Mutating a minibinder against a commelinid valine--tRNA ligase

The target is valine--tRNA ligase from commelinids, possibly a single domain of it: NAVHFAMTKLGDDYCPREIHTIESMPLICQWTLSVLNKAVWKTISAFESYKFSDASTVLYSWWQYQFCDVFIEAVKPYFENLSEFEYAREASRDTLWISLDTGLRLLHPVMPFITEELWQRLPRAEGKKESIMISEYPSVVEAWTNEGIEEDLEIVNAAVRKFRSLRPQCNENRRFPAFALCRGHHITNIMKTYEFEITTLASVSSLKVLVENDMAPAGCAEDIVNKNLTVYLKLEGTLDTETN

The starting minibinder, our first template, is: MSKLEEAIIMAAYAIFKSRTEEELEKAVKKGRAFFDSLGIEEAREAFEAELQYQIDLFYKYKIANQ

A model of the two together, with the target as the first chain:
């Protein structure tokens, strides 16, 4: 399903291009290229060591938990028809194409028929539809690696998981105001820098970053992410219409 | 994952990385050596069929594009 969604967002007229300005791309795009590099390196290392189950685990983890669960979800707002997202949308398309092309080539030795079929559906600059075999097995592109952004996203993803666990199941379409009590400049900076990604991935209506001397919000469910980060989801006023 | 599946994956990976006939020959030799080490002689016919399929793809697509 996620691969089908990705193909739909590329469209018929997308033309693959080289990425020259990674630093200007949305942070989630930069993260995606960085974790893709890690998946490439780990997969090659596993194949070269004859650890085929390890390679399959790395590939599944990247496809499901990083590409589908994080990247695809985080870029959905950029595909809204708003002029302010035009650059982010195009950067997202570039990242989407690279991820599919690279991910399918990585997976090909394990699942040759489905990866061939999907790879042939990818748009090509020259328009030829040939076998995935004409391409090379992926190699690490050092320029894509950004360990700092990977570390930041570990915290972001942990916060998102806590926000999701606080959500009432019966109100899946409602978005609640969210707050993050941050202890220290490092956590504060991360939560402010990734506000857009957090609100998108956690499906919250807003995110307000609180510092140590701020008062805890009233009417919130709360959970601890780590010693420096507590998250709150304001449920009052959104649940007072439920009977019983 | 079965031993036969591992042997097929190894051969597919090695052939996918090959660009020349010389590299293909080395990949095929490596794939057969790995298969031999697994002690699954009863599966040789299935392995060789898959290996030949990968060899045929190499000639059809990689050699034709040189």
């Amino acid at each position: 399903n996620a691969v089908h969604f990705a193909m739909t967002k590329l469209g018929d007229d997308y033309c693959p291009r080289e990425i020259h300005t990674i630093e200007s791309m949305p942070l989630i795009c930069q993260w995606t290229l960085s974790v893709l590099n890690k998946a490439v390196w780990k997969t090659i290392s596993a194949f070269e060591s004859y650890k085929f189950s390890d390679a399959s685990t790395v590939l599944y983890s990247w496809w499901q938990y990083q590409f589908c669960d994080v990247f695809i979800e985080a870029v959905k707002p950029y595909f809204e028809n708003l002029s302010e997202f035009e650059y982010a949308r195009e950067a997202s398309r570039d990242t989407l194409w690279i991820s599919l092309d690279t991910g399918l080539r990585l997976l090909h030795p394990v699942m040759p028929f489905i990866t061939e079929e999907l790879w042939q559906r990818l748009p090509r600059a020259e328009g030829k539809k040939e076998s995935i075999m004409i391409s090379e097995y992926p190699s690490v592109v050092e320029a894509w690696t950004n360990e700092g952004i990977e570390e930041d996203l570990e915290i972001v993803n942990a916060a998102v998981r806590k926000f999701r666990s606080l959500r009432p199941q019966c109100n899946e379409n409602r978005r609640f105001p969210a707050f993050a009590l941050c202890r220290g400049h490092h956590i504060t900076n991360i939560m402010k820098t990734y506000e857009f990604e957090i609100t998108t991935l956690a499906s919250v209506s807003s995110l307000k970053v609180l510092v140590e001397n701020d008062m805890a919000p009233a009417g919130c469910a709360e959970d601890i992410v780590n010693k420096n980060l507590t998250v709150y989801l304001k449920l009052e006023g959104t649940l007072d219409t439920e009977t019983n | 994952m079965s031993k036969l599946e591992e042997a097929i994956i190894m051969a597919a990976y090695a052939i996918f990385k090959s660009r020349t006939e010389e590299e293909l020959e080395k990949a095929v030799k490596k794939g057969r050596a790995f298969f031999d080490s697994l002690g699954i002689e009863e599966a040789r016919e299935a392995f060789e069929a898959e290996l030949q399929y990968q060899i045929d793809l190499f000639y059809k697509y990689k050699i034709a594009n040189q």

Nothing here comes from a binding experiment; every structure and every effect is a prediction.

Candidate 1. With Gln54His and Tyr61Ile, the binder is predicted to bind less tightly. Both positions lie in helix 3. Gln54 only grazes the target's Met133, and histidine meets target Pro112 instead. Tyr61 rests against target Ser131, Met133 and Ile134, whereas the shorter isoleucine makes no lasting contact, although binder Asn65 now reaches Ile134. Losing the ring is a plausible cost, but neither mutation is tested alone. We keep the template.

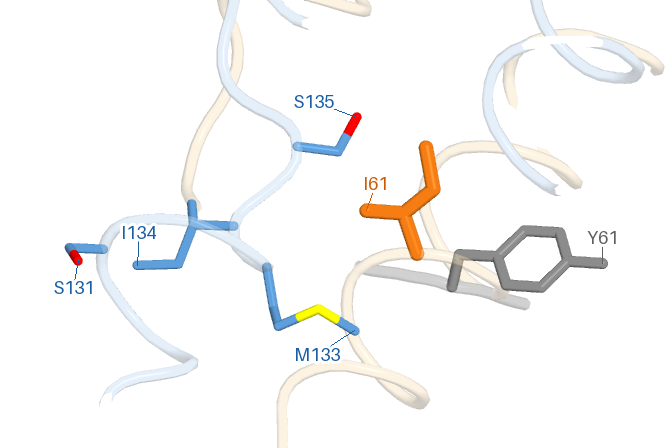
Tyr61Ile beside target Ser131, Met133 and Ile134, with the old side chain gray, the new one orange and target residues blue. These views use one predicted model apiece and draw its polar contacts as dashes; the discussion ignores those that don't recur across predictions.

Candidate 2. With Tyr13Leu, predicted binding suffers badly. Tyr13, in helix 1, nestles among the target's Phe47, Glu48, Pro109 and Tyr137 and hydrogen-bonds to Glu48. Leucine has neither the flat ring nor the hydroxyl, and either could matter. The mutant cannot be placed reliably on the target, so its contacts are unknown, and we discard it.

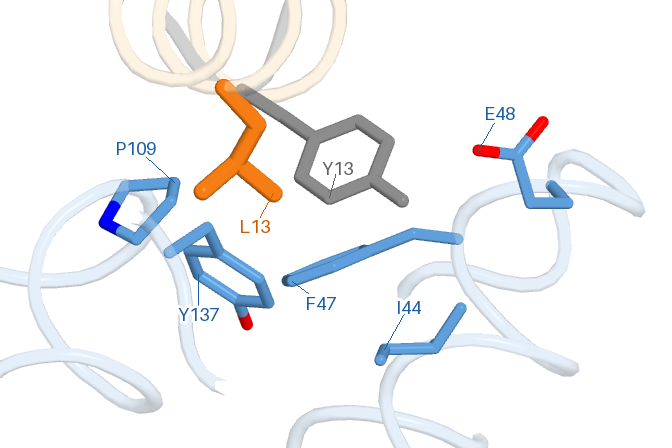
Tyr13Leu, overlaid on the template's pose, near target Phe47, Glu48, Pro109 and Tyr137.

Candidate 3. For binding to the target, Tyr53Arg is predicted to be beneficial. At this helix 3 position, tyrosine and arginine both lie against the target's Phe113, while binder Leu57 loses touch with target Met133. Arginine can interact well with an aromatic ring, but the contacts do not account for the gain. This candidate becomes the template.

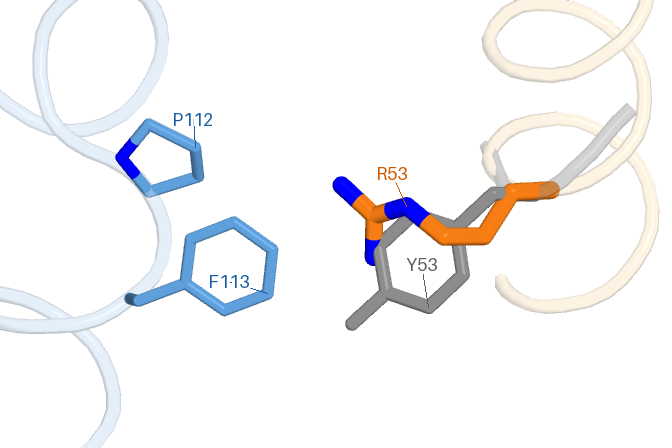
Tyr53Arg beside target Pro112 and Phe113.

Candidate 4. For Lys62Arg, the computed binding verdict is strongly unfavorable. Lys62, in helix 3, leans on the target's Met133. Arginine retains that contact and the positive charge, and adds hydrogen bonding to the backbone of target Met133 and Ser135. The contacts leave the drop unexplained, a reminder that extra hydrogen bonds need not improve a design. Lysine stays.

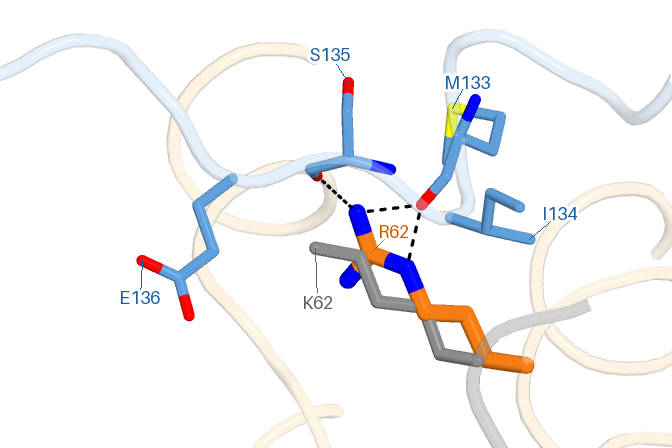
Lys62Arg near target Met133, Ile134, Ser135 and Glu136.

Candidate 5. With Lys17His and Lys62Leu, the modelled binder appears to bind far less tightly. In the template, Lys17 of helix 1 forms a salt bridge with the target's Glu48, and Lys62 touches target Met133. Histidine is shorter and mostly uncharged, so it probably cannot sustain the bridge, while leucine removes another positive charge. No dependable bound structure emerges, and we cannot divide the blame. Both lysines remain.

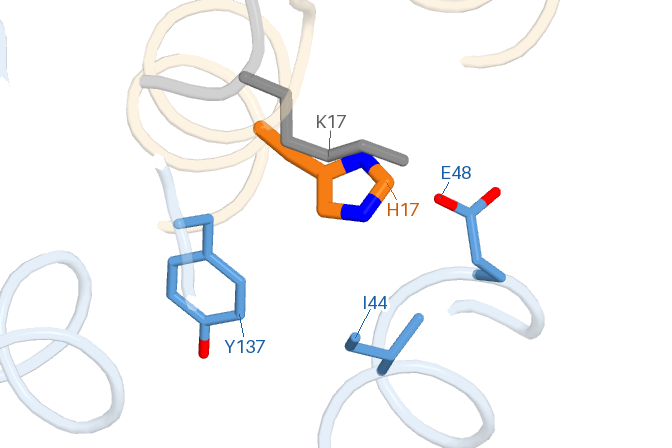
Lys17His near target Ile44, Glu48 and Tyr137.

Candidate 6. As for Glu6Val and Met10Trp, both in helix 1, predicted binding suffers greatly. Valine meets the target's Phe52 as glutamate does. Tryptophan keeps methionine's contacts with target Tyr50 and Phe52 and spreads to Phe47 and Glu48. Elsewhere, binder Lys30 and Leu57 gain contacts, but Phe34, Arg53 and Tyr61 part from target Phe52, Phe113 and Ser131, respectively. The bulky indole may unsettle the fit, though valine could also be responsible. The template stands.

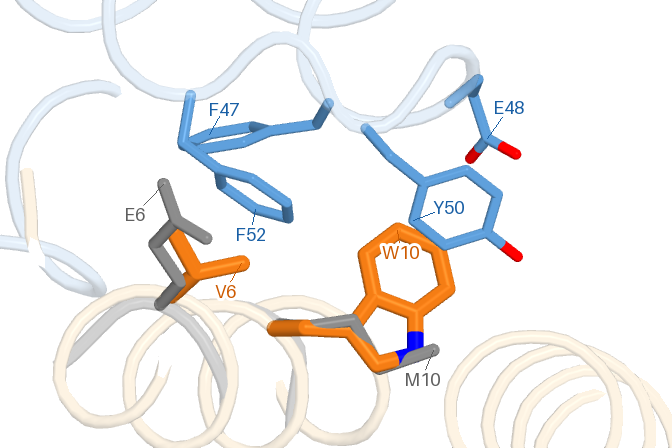
Met10Trp and Glu6Val with target Phe47, Glu48, Tyr50 and Phe52.

Candidate 7. Together, Met10Tyr and Ala12Arg are predicted to benefit binding. Both sit in helix 1. Tyr10 takes over methionine's place against the target's Tyr50 and Phe52, offering a ring to aromatic neighbors. Ala12 touches only target Pro109; the longer arginine also reaches Pro112 and donates a hydrogen bond to the Pro109 backbone. Binder Leu57 regains target Met133, while binder Phe16 leaves Pro109. Either mutation could contribute, and we carry both into the new template.

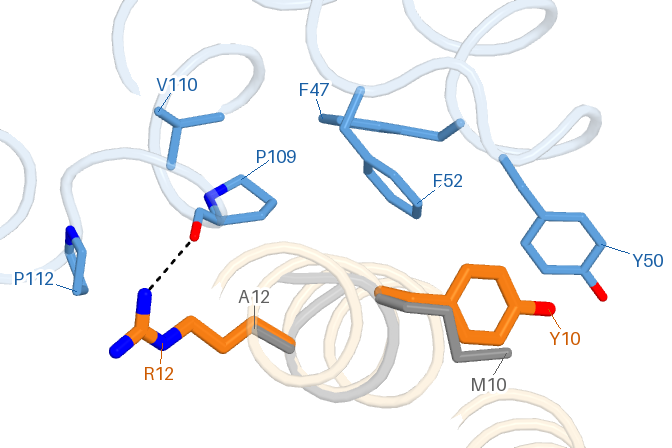
Met10Tyr and Ala12Arg among target Tyr50, Phe52, Pro109 and Pro112.

Candidate 8. Looking at Tyr10Phe, the predicted binding verdict is neutral. Without the hydroxyl, the ring still lies against the target's Tyr50 and Phe52, and binder Lys30 picks up a salt bridge to target Glu48. This suggests that the hydroxyl adds little at this position. With no clear gain, we retain Tyr10.

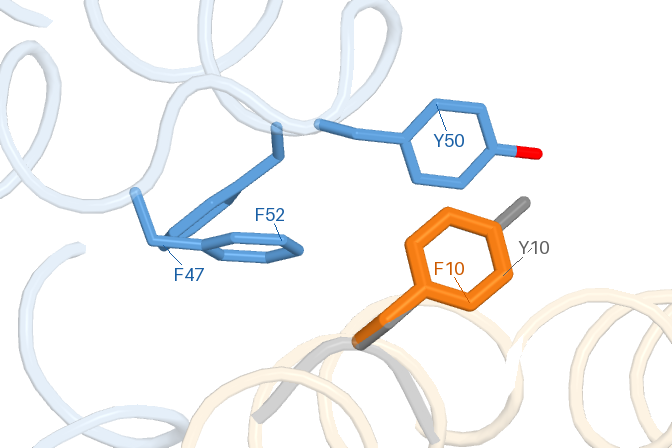
Tyr10Phe beside target Phe47, Tyr50 and Phe52.

Candidate 9. With Arg12Phe and Phe34Tyr, the binder is expected to hold the target less tightly. Phe12 still covers the target's Pro109 and Pro112, but cannot supply arginine's hydrogen bond to the backbone. In helix 2, Tyr34 meets target Tyr50 and Phe52 just as phenylalanine does. Binder Arg19 gains contact with target Glu136, and binder Asn65 loses Ile134. The missing hydrogen bond is a reasonable suspect, and neither mutation is adopted.

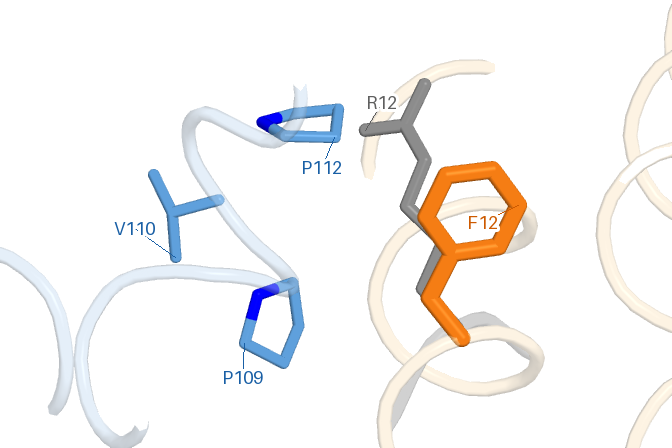
Arg12Phe against target Pro109, Val110 and Pro112.

Candidate 10. With Phe34Tyr alone, predicted binding is essentially unaffected. Either ring sits against the target's Tyr50 and Phe52, and the added hydroxyl finds no new partner on the target. This points to Arg12Phe as the source of the loss in candidate 9: covering the prolines seems insufficient without arginine's polar tip. The template is unchanged.

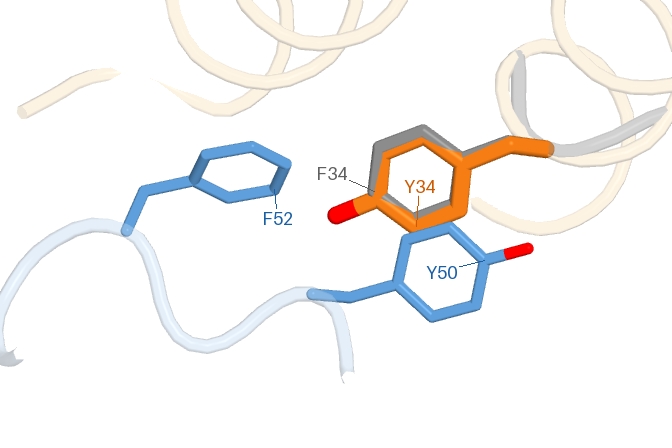
Phe34Tyr beside target Tyr50 and Phe52.

Candidate 11. For binding to the target, Arg19Gln is computed to be inconsequential. Arg19 lies in the loop after helix 1 and, in this template, merely brushes the target's Glu136. Glutamine settles against that residue, while binder Asn65 slips away from target Ile134. A positive charge seems dispensable here, despite the nearby acid. We leave Arg19 in place.

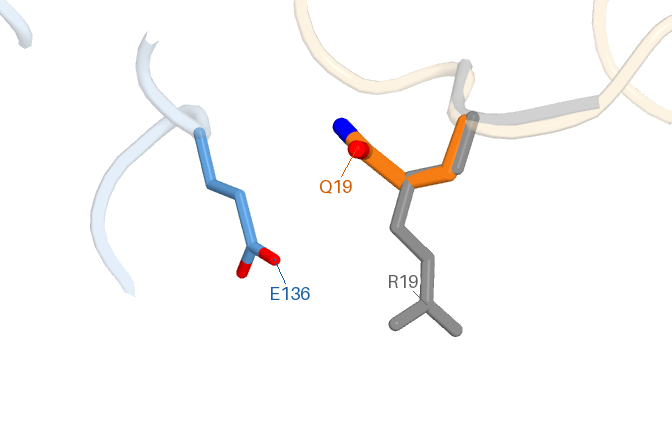
Arg19Gln next to target Glu136.

Candidate 12. For Tyr13Met, the predicted binding verdict is strongly unfavorable. Methionine keeps the target's Phe47, Pro109 and Tyr137 and adds Ile44, but gives up Glu48 and its hydrogen bond. The neighbors shift too: binder Ile9 and Phe34 both lose target Phe52, and binder Phe16 trades target Arg105 for Pro109 and Ser135. Taken with the leucine result, this suggests that a nonpolar chain cannot replace a ring carrying a hydrogen-bond donor. Tyr13 stays.

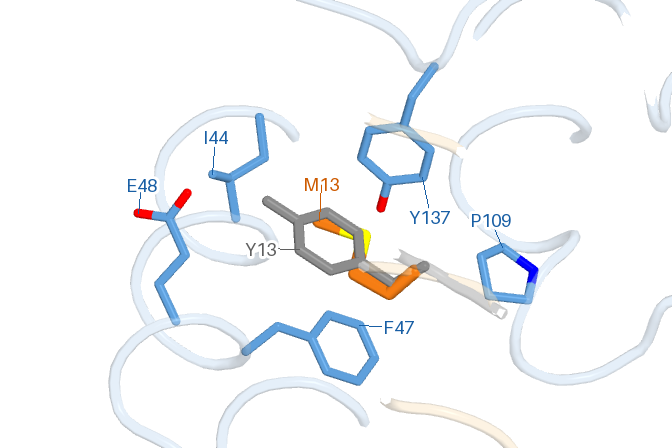
Tyr13Met among target Ile44, Phe47, Glu48, Pro109 and Tyr137.

Candidate 13. With Asn65Asp, the binder is predicted to bind about as tightly. Asn65, near the end of helix 3, touches the target's Ile134. The charged aspartate holds no stable contact, while binder Arg19 moves against target Glu136. The Ile134 contact comes and goes among candidates and probably contributes little. We keep the template.

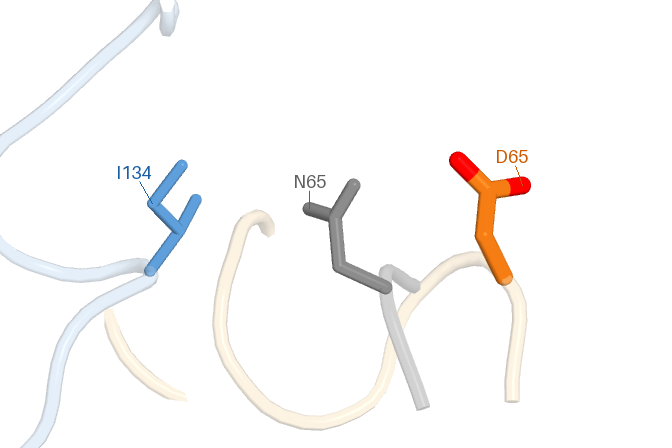
Asn65Asp near target Ile134.

Candidate 14. On making Tyr13Arg and Asn65Ser, we find that predicted binding suffers. Arg13 preserves contact with the target's Phe47, Pro109 and Tyr137, forms a salt bridge with Glu48 and hydrogen-bonds to Tyr137. Ser65 lets go of target Ile134. Since candidate 13 tolerates losing that contact, Arg13 is the likelier cause, though serine is not tested alone. The drop is milder than with leucine or methionine, so engaging Glu48 may partly compensate for the missing ring. Neither mutation is kept.

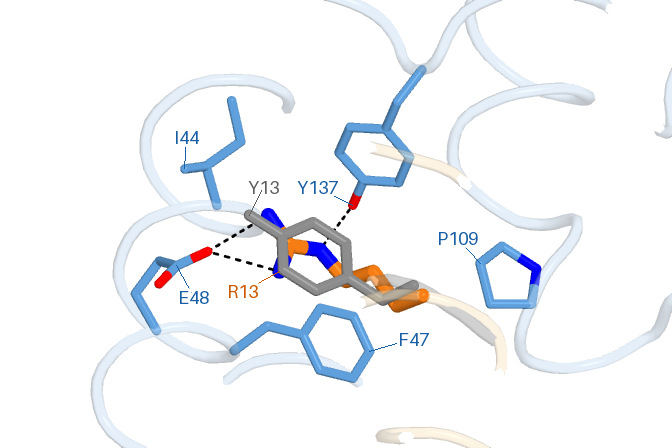
Tyr13Arg among target Phe47, Glu48, Pro109 and Tyr137.

Candidate 15. In helix 2, Lys30Tyr and Phe34Tyr are predicted to be inconsequential for binding. Lys30 only skims the target's Glu48 and Tyr50, and tyrosine finds no consistent contact there. Tyr34 again lies against target Tyr50 and Phe52, while binder Phe16 loses target Ile132. Position 30 seems too peripheral to profit from a ring, and the template stands.

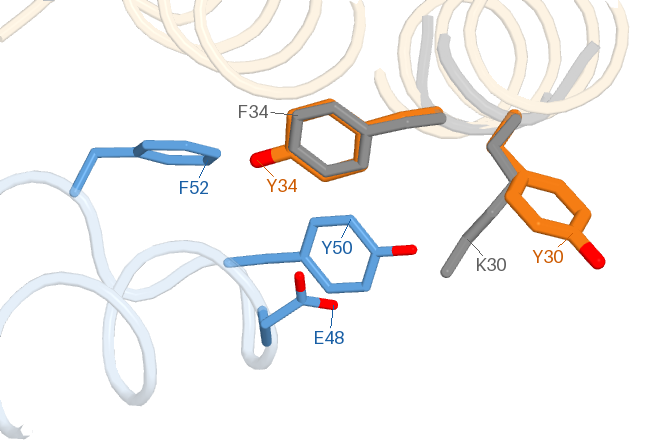
Phe34Tyr and Lys30Tyr near target Glu48, Tyr50 and Phe52.

Candidate 16. Looking at Phe16Tyr and Phe34Leu, the computed binding verdict is neutral. Phe16, in helix 1, sits among the target's Arg105, His108, Ile132, Met133, Glu136 and Tyr137. Tyrosine keeps most of this packing and hydrogen-bonds to Ser135 and the Ile132 backbone. Leu34 still meets target Tyr50 and Phe52, but binder Leu57 and Asn65 lose target Met133 and Ile134, respectively. The mutations may each be harmless or may offset one another. We adopt neither.

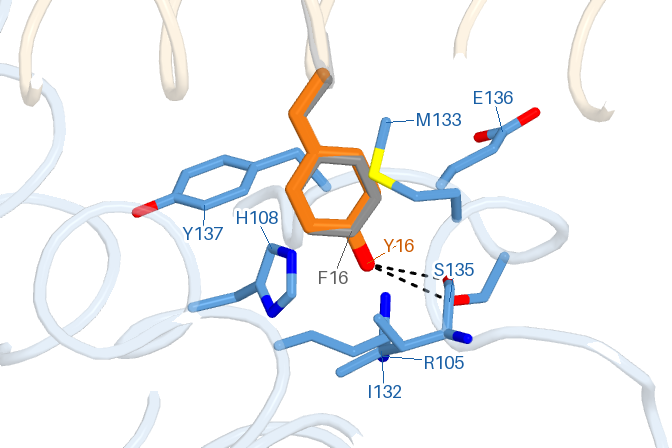
Phe16Tyr among target Arg105, His108, Ile132, Met133, Ser135, Glu136 and Tyr137.

The best design overall is candidate 7, carrying Met10Tyr, Ala12Arg and Tyr53Arg. It is predicted to bind far better than the starting design, and its interface is modelled with confidence.

Its sequence is: MSKLEEAIIYARYAIFKSRTEEELEKAVKKGRAFFDSLGIEEAREAFEAELQRQIDLFYKYKIANQ

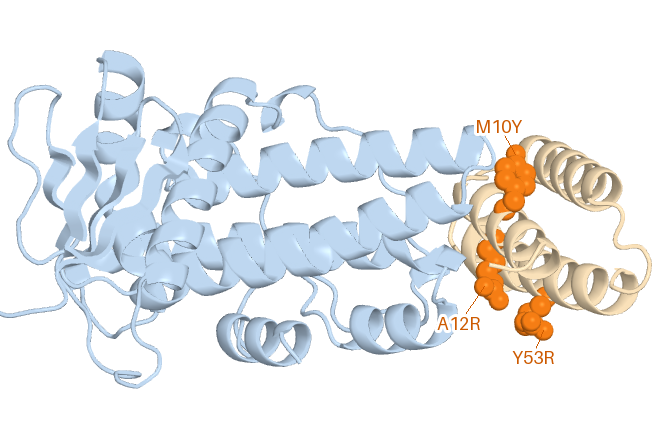
The whole final complex, with the target pale blue, the binder pale orange and the side chains that differ from the start as orange spheres.

What does this target want from a binder? The predictions favor an interface centered on helix 1. Tyr13 offers a ring to the target's Phe47, Pro109 and Tyr137 and a hydrogen bond to Glu48, which also pairs with binder Lys17. Position 12 favors arginine, long enough to cover target Pro109 and Pro112 while bonding to the backbone. Binder Ile9 and Phe16 supply broad nonpolar packing, although Ile9 is never varied.

Against the target's Tyr50 and Phe52, the predictions accept tyrosine or phenylalanine at binder positions 10 and 34, and leucine at 34 alongside Phe16Tyr. In helix 3, they favor keeping Tyr61 and Lys62 beside target Met133. They also prefer arginine to tyrosine at position 53, even though it has no steady target contact in the final model. Binder positions 19, 30 and 65 appear forgiving.

The predictions argue against replacing Tyr13, especially with leucine or methionine, and against Arg12Phe and Lys62Arg. They also disfavor Gln54His with Tyr61Ile, Lys17His with Lys62Leu, and Glu6Val with Met10Trp, each judged only as a pair. Larger side chains and added hydrogen bonds do not by themselves bring better predicted binding.